# Shaping a minibinder against a YCII-related protein

The starting design is a helical minibinder of 91 residues, modelled against a YCII-related domain-containing protein from Streptomycetaceae. Every structure and binding effect here comes from computation, so however plausible they look, none has been measured.

Target sequence, possibly one domain of the protein: MAVFVVEWTYAVDRAGREAVNAEHKAHLKDLAERGILLAGGPLPQDNTGLLVYRVEDRAALAELFVDDPYVQAGYVKQSLIREWQVNFGTLAGA

Starting binder sequence: SLEELLEEVEESNDLDDIIDLISEILFGGGDDDLDDEEEKFAEKLFDIIKKHPEFAEDIFDAVFALLSKKNIRFNISIFVRIYKHVKELMQ

Structure prediction before any mutation:
């Protein structure tokens, strides 16, 4: 298992993402309930999102991007991906 | 040009050249969108990957390692298309 911190830069603003937002939130809620999405939400100062995933491997992370309604709709333009060793805090050992 | 680079990669059968080309596509734009030329380039790259299925897993691992480098933004649509293409070859 590995933890990845993912930052998404959106191609459209929140109003432009509204058509798919319910499906996107349902997808993320399902992942959170399954312990895959450890944390997620918008960064309020710019048009970006921050997502923290716990997955088995790199292929599993790629499948989550393939299955994400925002990615499928073309609403995500760019990403940063960083592996994170979670040594302290409530997410440690997750 | 990108077309000349693609032709060299086709002739070389060199994994390192393919990875360098993928890196140029993934990181070549600080821009918001790929232009039409970059889309055509990506399609040619996927044809090269299909021609070299023996490299498919190595290509994905190298791309992911490159993407995991700190503070490097990448085009997510190109990443997803590379993954899908590699997944098809591994089946």
């Amino acid at each position: 298992m590995a933890v990845f911190v993912v930052e998404w830069t959106y191609a459209v603003d929140r109003a432009g993402r509204e058509a798919v937002n319910a499906e996107h939130k349902a997808h993320l809620k399902d992942l959170a309930e399954r312990g895959i999405l450890l944390a997620g939400g918008p960064l309020p100062q710019d048009n970006t999102g921050l997502l923290v995933y716990r997955v088995e491997d790199r292929a599993a992370l790629a499948e989550l991007f393939v299955d994400d309604p925002y990615v499928q709709a073309g609403y995500v333009k760019q990403s940063l991906i960083r592996e994170w060793q979670v040594n302290f805090g409530t997410l440690a050992g997750a | 040009s990108l077309e000349e680079l693609l032709e060299e990669v086709e002739e070389s059968n060199d994994l390192d050249d393919i990875i360098d080309l993928i890196s140029e596509i993934l990181f070549g734009g600080g821009d918001d969108d790929l232009d039409d030329e970059e889309e055509k380039f990506a399609e040619k790259l996927f044809d090269i990957i299909k021609k070299h299925p023996e490299f498919a897993e190595d290509i994905f691992d190298a791309v992911f390692a490159l993407l995991s480098k700190k503070n490097i933004r990448f085009n997510i649509s190109i990443f997803v298309r590379i993954y899908k293409h590699v997944k098809e070859l591994m089946q």

The binder meets the target through helix 4, helix 5 and the loop between them. On helix 4, Phe60 and Phe64 lie against target Arg58, with which Asp61 forms a salt bridge. The loop runs beside a target strand, where Phe74 makes a backbone hydrogen bond with target Ser79 and Arg73 pairs with target Glu7. On helix 5, Ile76 and Phe79 meet target Phe65, while Tyr83 and Lys87 reach target Glu63.

Each mutant is compared with the parent, the best design so far. Changes carry forward only when a mutant becomes the parent.

## Helix 5 and the loop before it

What does I76M do at the near end of helix 5?

Prediction: The modelled interaction gets stronger, and this mutant becomes the parent. Ile76 touches target Trp8, Phe65, Val76 and Ser79. Met76 keeps the first three, trades Ser79 for target Val71 and adds a backbone hydrogen bond with target Lys77. Its flexible, unbranched side chain probably fits this hydrophobic pocket better and lets the backbones approach.

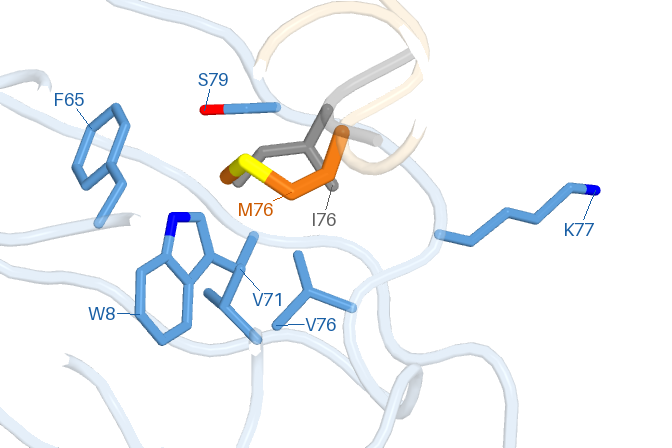
I76M among target Trp8, Phe65, Val71 and Val76, with the old side chain gray, the new one orange and target residues blue. Throughout, dashed lines are the polar contacts of just the one model drawn; some don't hold up in repeat predictions, and the text doesn't count them.

How does the loop respond to R73H+N75P?

Prediction: Predicted binding is much weaker. His73 rests on target Gln78 and Leu80 but lacks the arginine's salt bridge with target Glu7. Pro75, like the asparagine, only grazes the target. Elsewhere, Asp61 loses its salt bridge, Ser68 its hydrogen bond to the backbone of target Ile81, and Asn71 its contact with target Leu80. The cost may lie in this wider loosening, and neither change can be singled out.

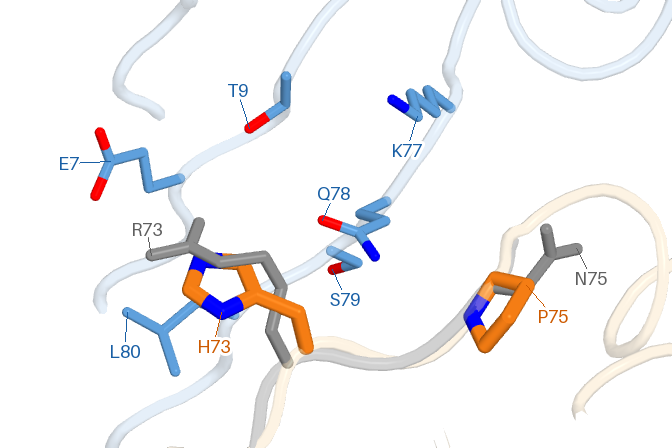
R73H+N75P beside target Glu7, Lys77, Gln78 and Leu80.

## Helix 4 and the contacts around it

What follows from F64V+F79L, one change on each interface helix?

Prediction: Predicted affinity is far lower, and no reliable bound arrangement emerges. In the parent, Phe64 covers target Arg58, Leu61 and Ile81, and Phe79 covers target Ala62 and Phe65. The smaller replacements may leave too little hydrophobic surface, though their separate effects are unknown.

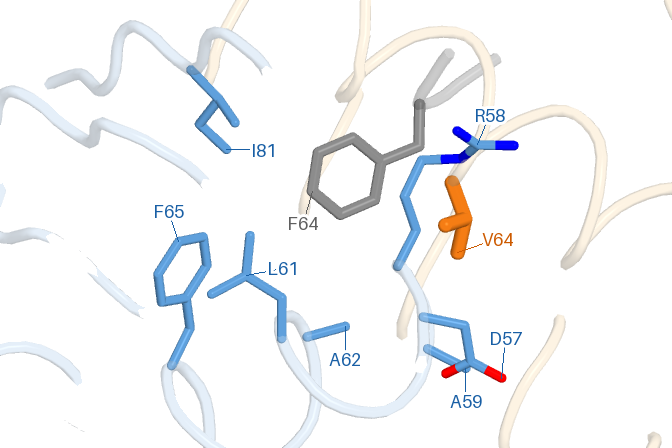
F64V laid onto the parent's pose, near target Arg58, Leu61 and Ile81.

What does D61E do on helix 4?

Prediction: Predicted binding is weaker. Asp61 pairs with target Arg58, whereas Glu61 finds no lasting partner, and the contacts of Ser68 and Asn71 also go. The charge is the same, so the extra methylene probably puts the carboxylate in a poorer position.

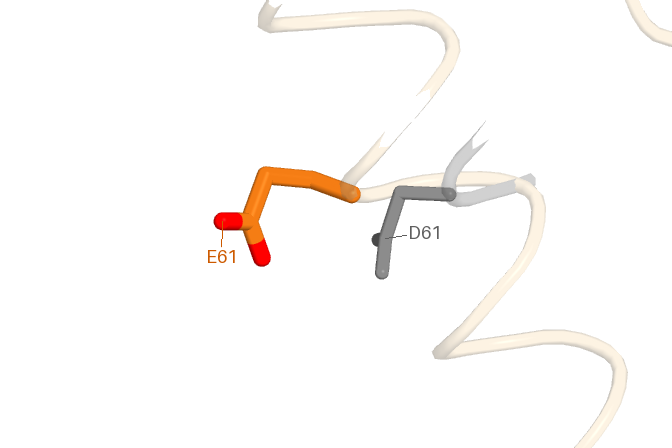
D61E with the parent laid onto the mutant's pose and no target residue close enough to draw.

How does F64L+F74M+N75D fare across helix 4 and the loop?

Prediction: The modelled interaction gets weaker. Leu64 keeps only target Arg58 of the phenylalanine's partners. Met74 retains the backbone bond with target Ser79 but no longer packs against that residue or target Ile81. Asp75 remains peripheral, and the Asp61 salt bridge disappears. Thinner packing around target Ile81 is a plausible cause, without isolating any one change.

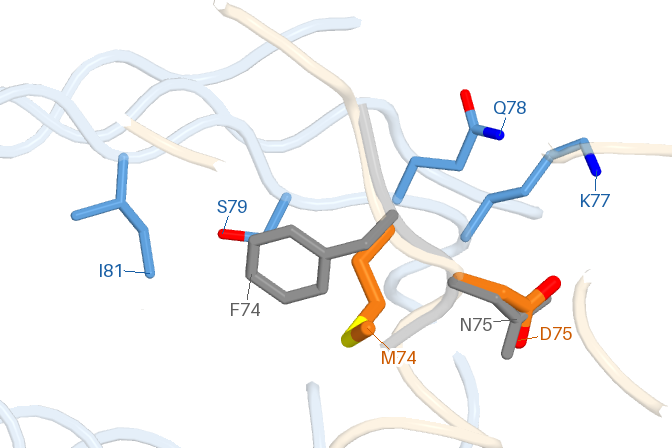
F74M+N75D beside target Lys77, Gln78, Ser79 and Ile81.

## The target's strands and helical face

What happens with R73W+Y83N, in the loop and on helix 5?

Prediction: Predicted affinity is much lower. Trp73 spreads over target Glu7, Thr9 and Gln78 through Leu80, but cannot form a salt bridge. Tyr83 lies on target Ala62, Glu63 and Val66 and hydrogen-bonds to Glu63, while the shorter Asn83 reaches only Val66. Asp61, Ser68 and Asn71 lose contacts too. The tryptophan's broad footprint apparently cannot offset these losses.

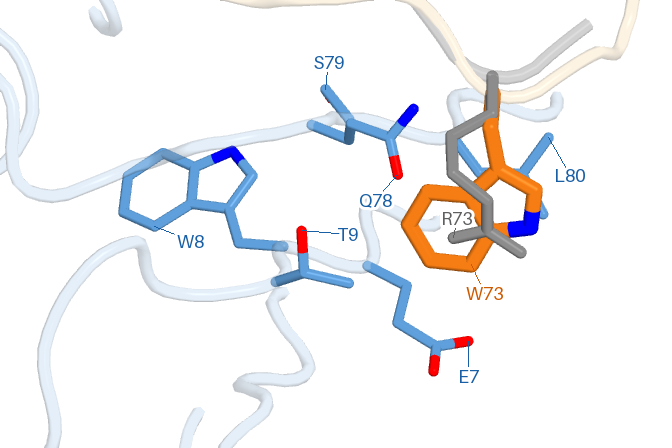
R73W against target Glu7, Thr9, Gln78, Ser79 and Leu80.

How does F60V+N71W+R73Y affect helix 4 and the loop?

Prediction: Predicted binding is far weaker, with no trustworthy placement of the binder. In the parent, Phe60 touches target Ala62, Asn71 touches target Leu80 and Arg73 pairs with target Glu7. The mutant shrinks one side chain and puts large rings in the loop, but there are no dependable contacts to show which matters.

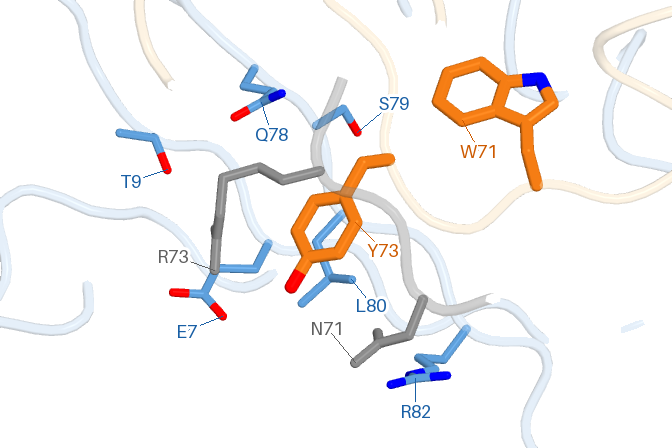
N71W+R73Y near target Glu7, Gln78, Leu80 and Arg82.

What does Y83R do opposite the target's Glu63?

Prediction: The modelled interaction gets weaker. Arg83 forms a salt bridge with target Glu63 and still touches target Val66, but gives up the tyrosine's packing on target Ala62 and Glu63. The Asp61 salt bridge and Val80's contact with target Val66 also go. A ring that both covers the helix and donates a hydrogen bond seems to suit this site better than a charge.

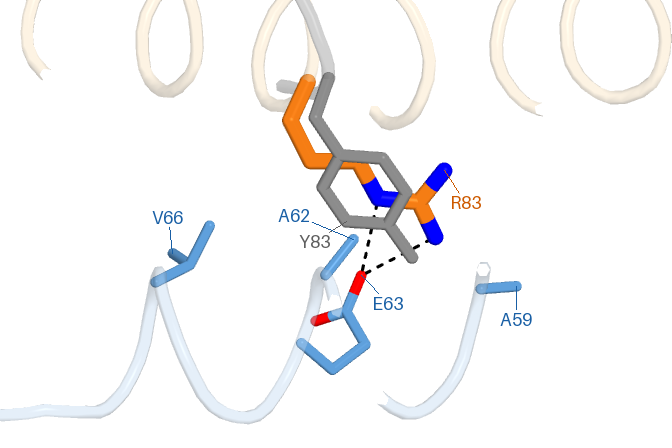
Y83R facing target Ala62, Glu63 and Val66.

What is the effect of M76R+K84A on helix 5?

Prediction: Predicted affinity is far lower, and the binder cannot be placed with confidence. Arg76 would bring a charge into the hydrophobic pocket that Met76 fills, and Ala84 removes most of a side chain that rests on target Val66. Burying the charge is the likelier problem, although the pair does not prove it.

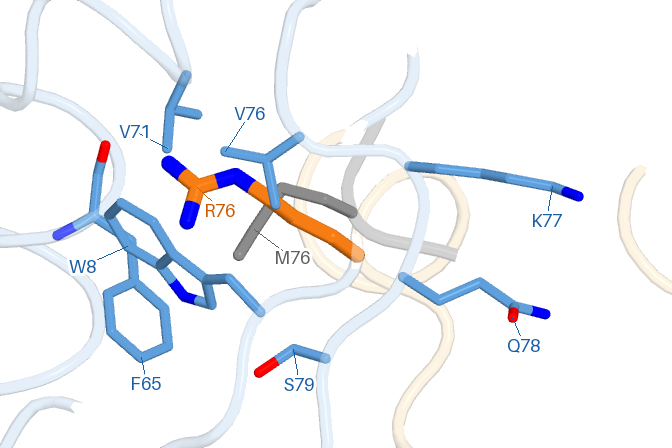
M76R laid onto the parent's pose, among target Trp8, Phe65, Val71 and Val76.

How does S68G+N71R+R73H play out from helix 4 into the loop?

Prediction: Predicted binding is stronger, making this the new parent. Ser68's hydrogen bond to target Ile81 gives way to a backbone bond from Gly68 to target Arg82. Position 71 moves from target Leu80 to pack on that same arginine, despite the like charges. His73 gives up the salt bridge with target Glu7 and lies on target Gln78 and Leu80. Phe79 gains target Ile81, while Phe64 loses most of its contact.

The loop seems to find a different fit along the strand, and the credit belongs to the set. R73H has now appeared with opposite outcomes, so the Glu7 salt bridge looks dispensable in suitable surroundings.

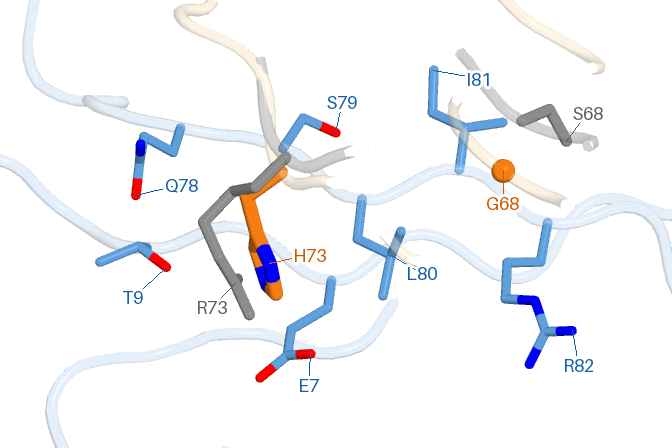
S68G+R73H beside target Glu7, Gln78, Leu80, Ile81 and Arg82.

## The hydrophobic pocket and neighbouring side chains

What comes of I72F+M76F+V80H, in the loop and helix 5?

Prediction: The modelled interaction gets much weaker, leaving no credible pose. In the parent, Ile72 skims target Ser79 and Leu80, Met76 fills the pocket and Val80 touches target Val66. All three become rings, so crowding is plausible, but its source is unresolved.

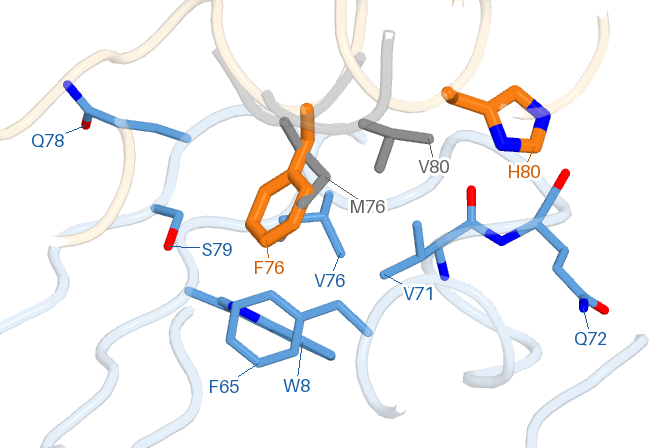
M76F+V80H near target Trp8, Phe65, Val71 and Val76.

What does F64M do on helix 4 of this parent?

Prediction: Predicted affinity is lower. Phe64 now only brushes target Arg58, whereas Met64 packs against target Arg58, Ala59 and Ala62, and Leu67 also gains contacts. However, Phe60 and the Asp61 salt bridge both let go of target Arg58. The new packing appears to displace more useful interactions.

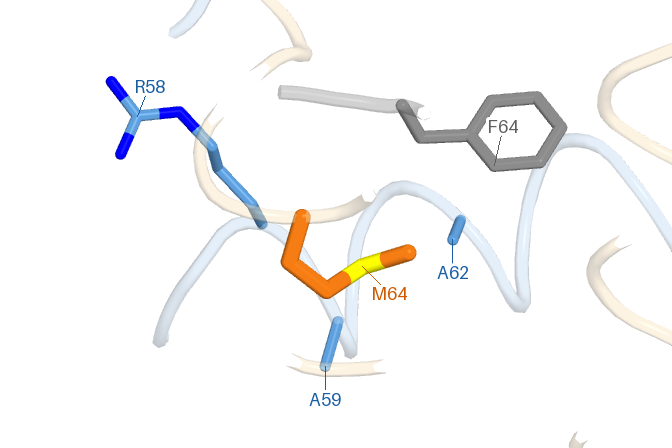
F64M near target Arg58, Ala59 and Ala62, with the parent laid onto the mutant's pose.

How much does I72A matter in the loop?

Prediction: Predicted binding is much weaker. Ile72 makes only glancing contact with target Ser79 and Leu80, and Ala72 still grazes Ser79, so direct contacts explain little. Arg71 leaves target Arg82 and Phe79 leaves target Ile81, suggesting that the isoleucine helps hold its neighbours in position.

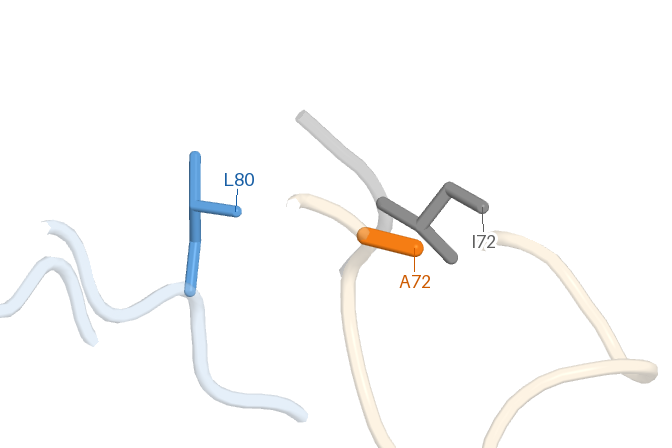
I72A beside target Leu80.

What does M76F do on its own?

Prediction: Predicted affinity falls a long way, and no dependable complex forms in the model. Met76 nestles among target Trp8, Phe65, Val71 and Val76. Phenylalanine is also hydrophobic, so its wide, rigid ring is the probable obstacle. This change alone could account for the earlier result with I72F+M76F+V80H.

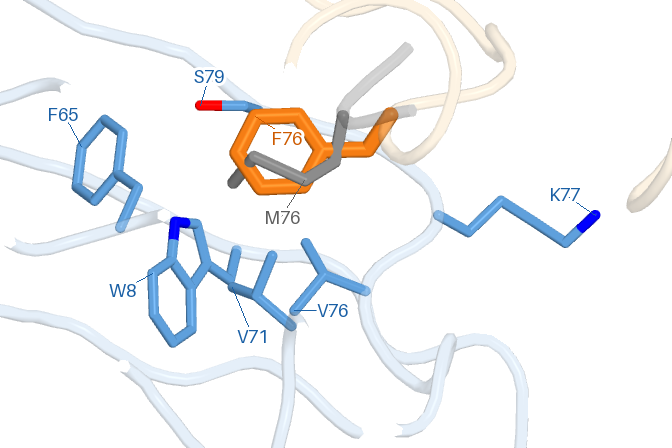
M76F among target Trp8, Phe65, Val71 and Val76.

And how does the combination D61E+M76F fare?

Prediction: Again the modelled interaction is far weaker, with the binder's position uncertain. The changes alter both the salt bridge to target Arg58 and the pocket residue. Since M76F alone behaves this way, the mutant says little about Glu61.

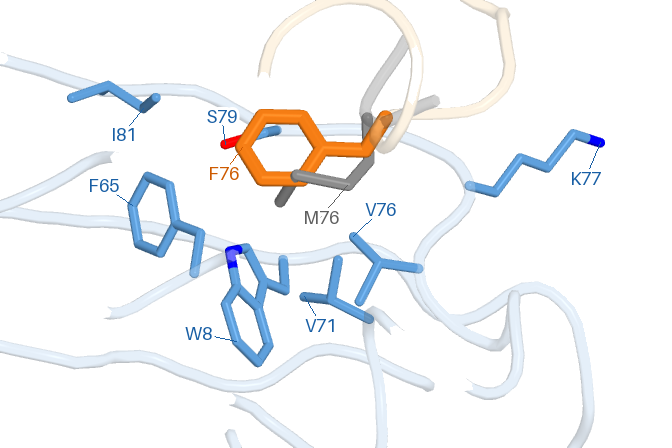
M76F near target Trp8, Phe65, Val76 and Ile81.

## The loop and the charged side of helix 4

What does R71E do next to the target's Arg82?

Prediction: Predicted binding is much weaker. Opposite charges might be expected to attract, but Glu71 hardly reaches target Leu80 or Arg82 and forms no salt bridge. The pose shifts, taking Phe60 and Asp61 off target Arg58. Arginines can stack despite their charge, which may explain why Arg71 suits this spot.

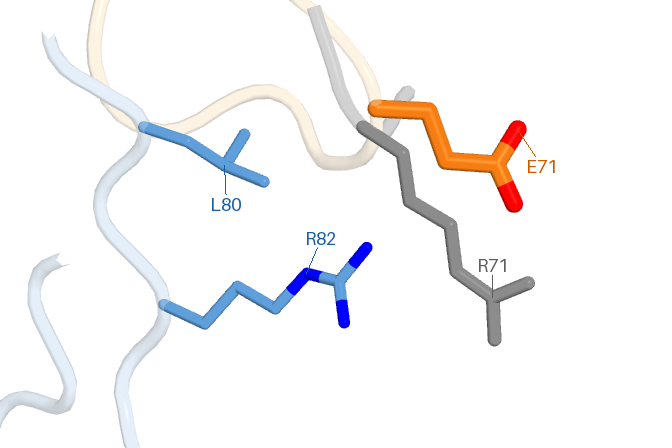
R71E beside target Leu80 and Arg82.

What results from D58E+N75P, on helix 4 and in the loop?

Prediction: Predicted affinity is higher, and both changes pass to the new parent. Binder position 58 has no steady target contact before or after, and position 75 still only skims target Lys77 and Gln78. Glu57 gains target Ala59, while Phe74 loses packing but keeps its backbone bond. These contacts do not explain the gain. Glutamate may favor the helix and proline may stiffen the loop, though Pro75 did not give a gain when paired with R73H in an earlier parent.

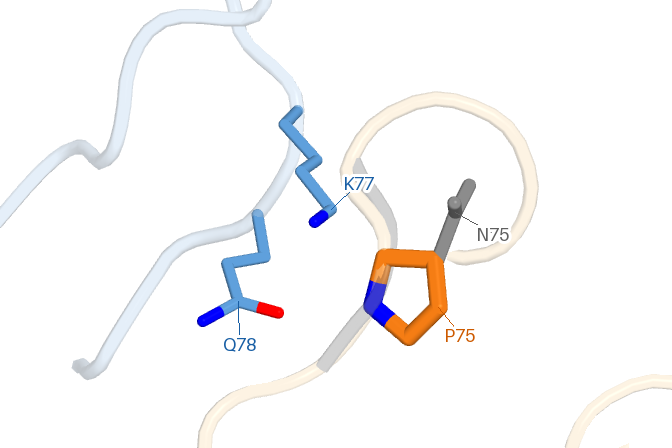
N75P beside target Lys77 and Gln78.

How does L34K+K40A+I72V fare, with changes in an earlier loop, helix 3 and the interface loop?

Prediction: The modelled interaction gets much weaker. Positions 34 and 40 stay clear of the target, and Val72 grazes the same residues as Ile72. Glu57 loses its contacts, and Asp61 no longer packs on target Arg58. An indirect effect on the binder's shape is possible, consistent with I72A, but the cause is not isolated.

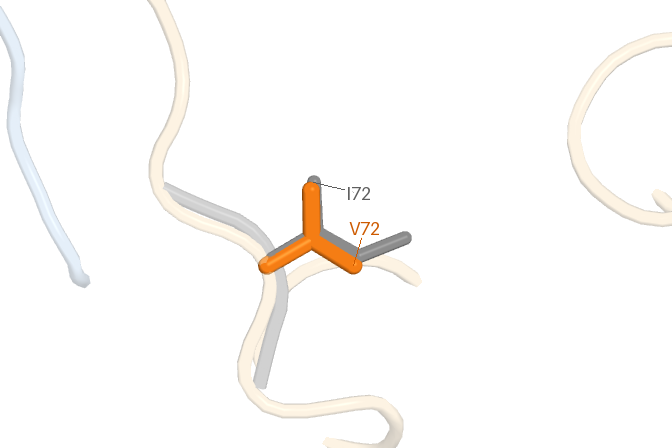
I72V, with no target residue close enough to draw.

What does D61L do on helix 4?

Prediction: Predicted binding is far weaker, and no convincing pose remains. Asp61 both packs and pairs with target Arg58, while leucine offers similar reach without the charge. Together with D61E, this suggests that the site needs a carboxylate on a short side chain.

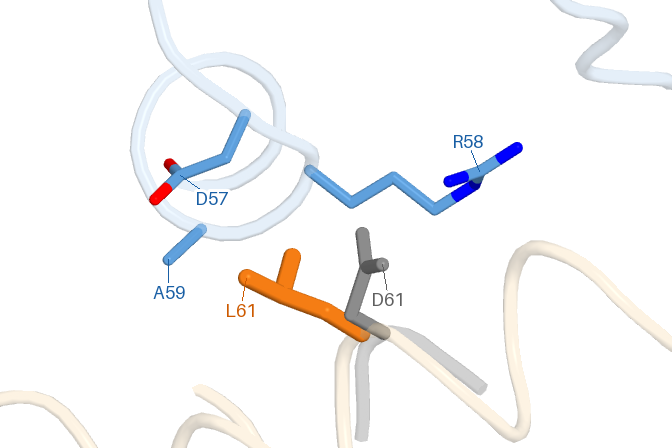
D61L laid onto the parent's pose, near target Asp57, Arg58 and Ala59.

## The interface as a whole

The best design carries D58E+S68G+N71R+R73H+N75P+I76M. Its predicted binding is far stronger than that of the starting design, and its interface is modelled with confidence.

Final binder sequence: SLEELLEEVEESNDLDDIIDLISEILFGGGDDDLDDEEEKFAEKLFDIIKKHPEFAEEIFDAVFALLGKKRIHFPMSIFVRIYKHVKELMQ

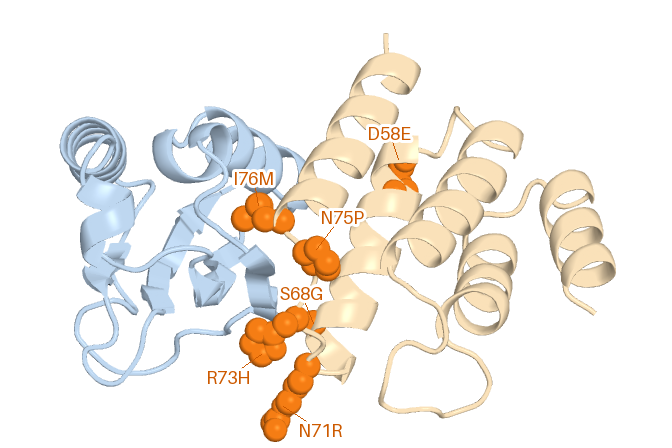
The final complex, with the target pale blue, the binder pale orange and side chains that differ from the start as orange spheres.

The predictions favor a flexible hydrophobic side chain at binder position 76, in the pocket formed by target Trp8, Phe65, Val71 and Val76. Methionine does best of those tried, while an aromatic ring, and probably a charge, should be avoided. Along the target's helix, they favor the short, acidic Asp61 against target Arg58 and the hydrogen-bonding ring of Tyr83 against target Glu63. Phe60, Phe79, Val80, Lys84 and Lys87 complete that face, although none was changed alone.

Along the target's strand, the favored loop keeps backbone hydrogen bonds from Phe74 to target Ser79 and from Met76 to target Lys77. It takes Gly68, Arg71 and His73 as a set, and does much worse with glutamate at 71. Ile72 and Phe64 are best retained even though they hardly touch the target. The predictions also argue against adding contacts or charge pairs at the expense of existing ones, especially the salt bridge with target Arg58.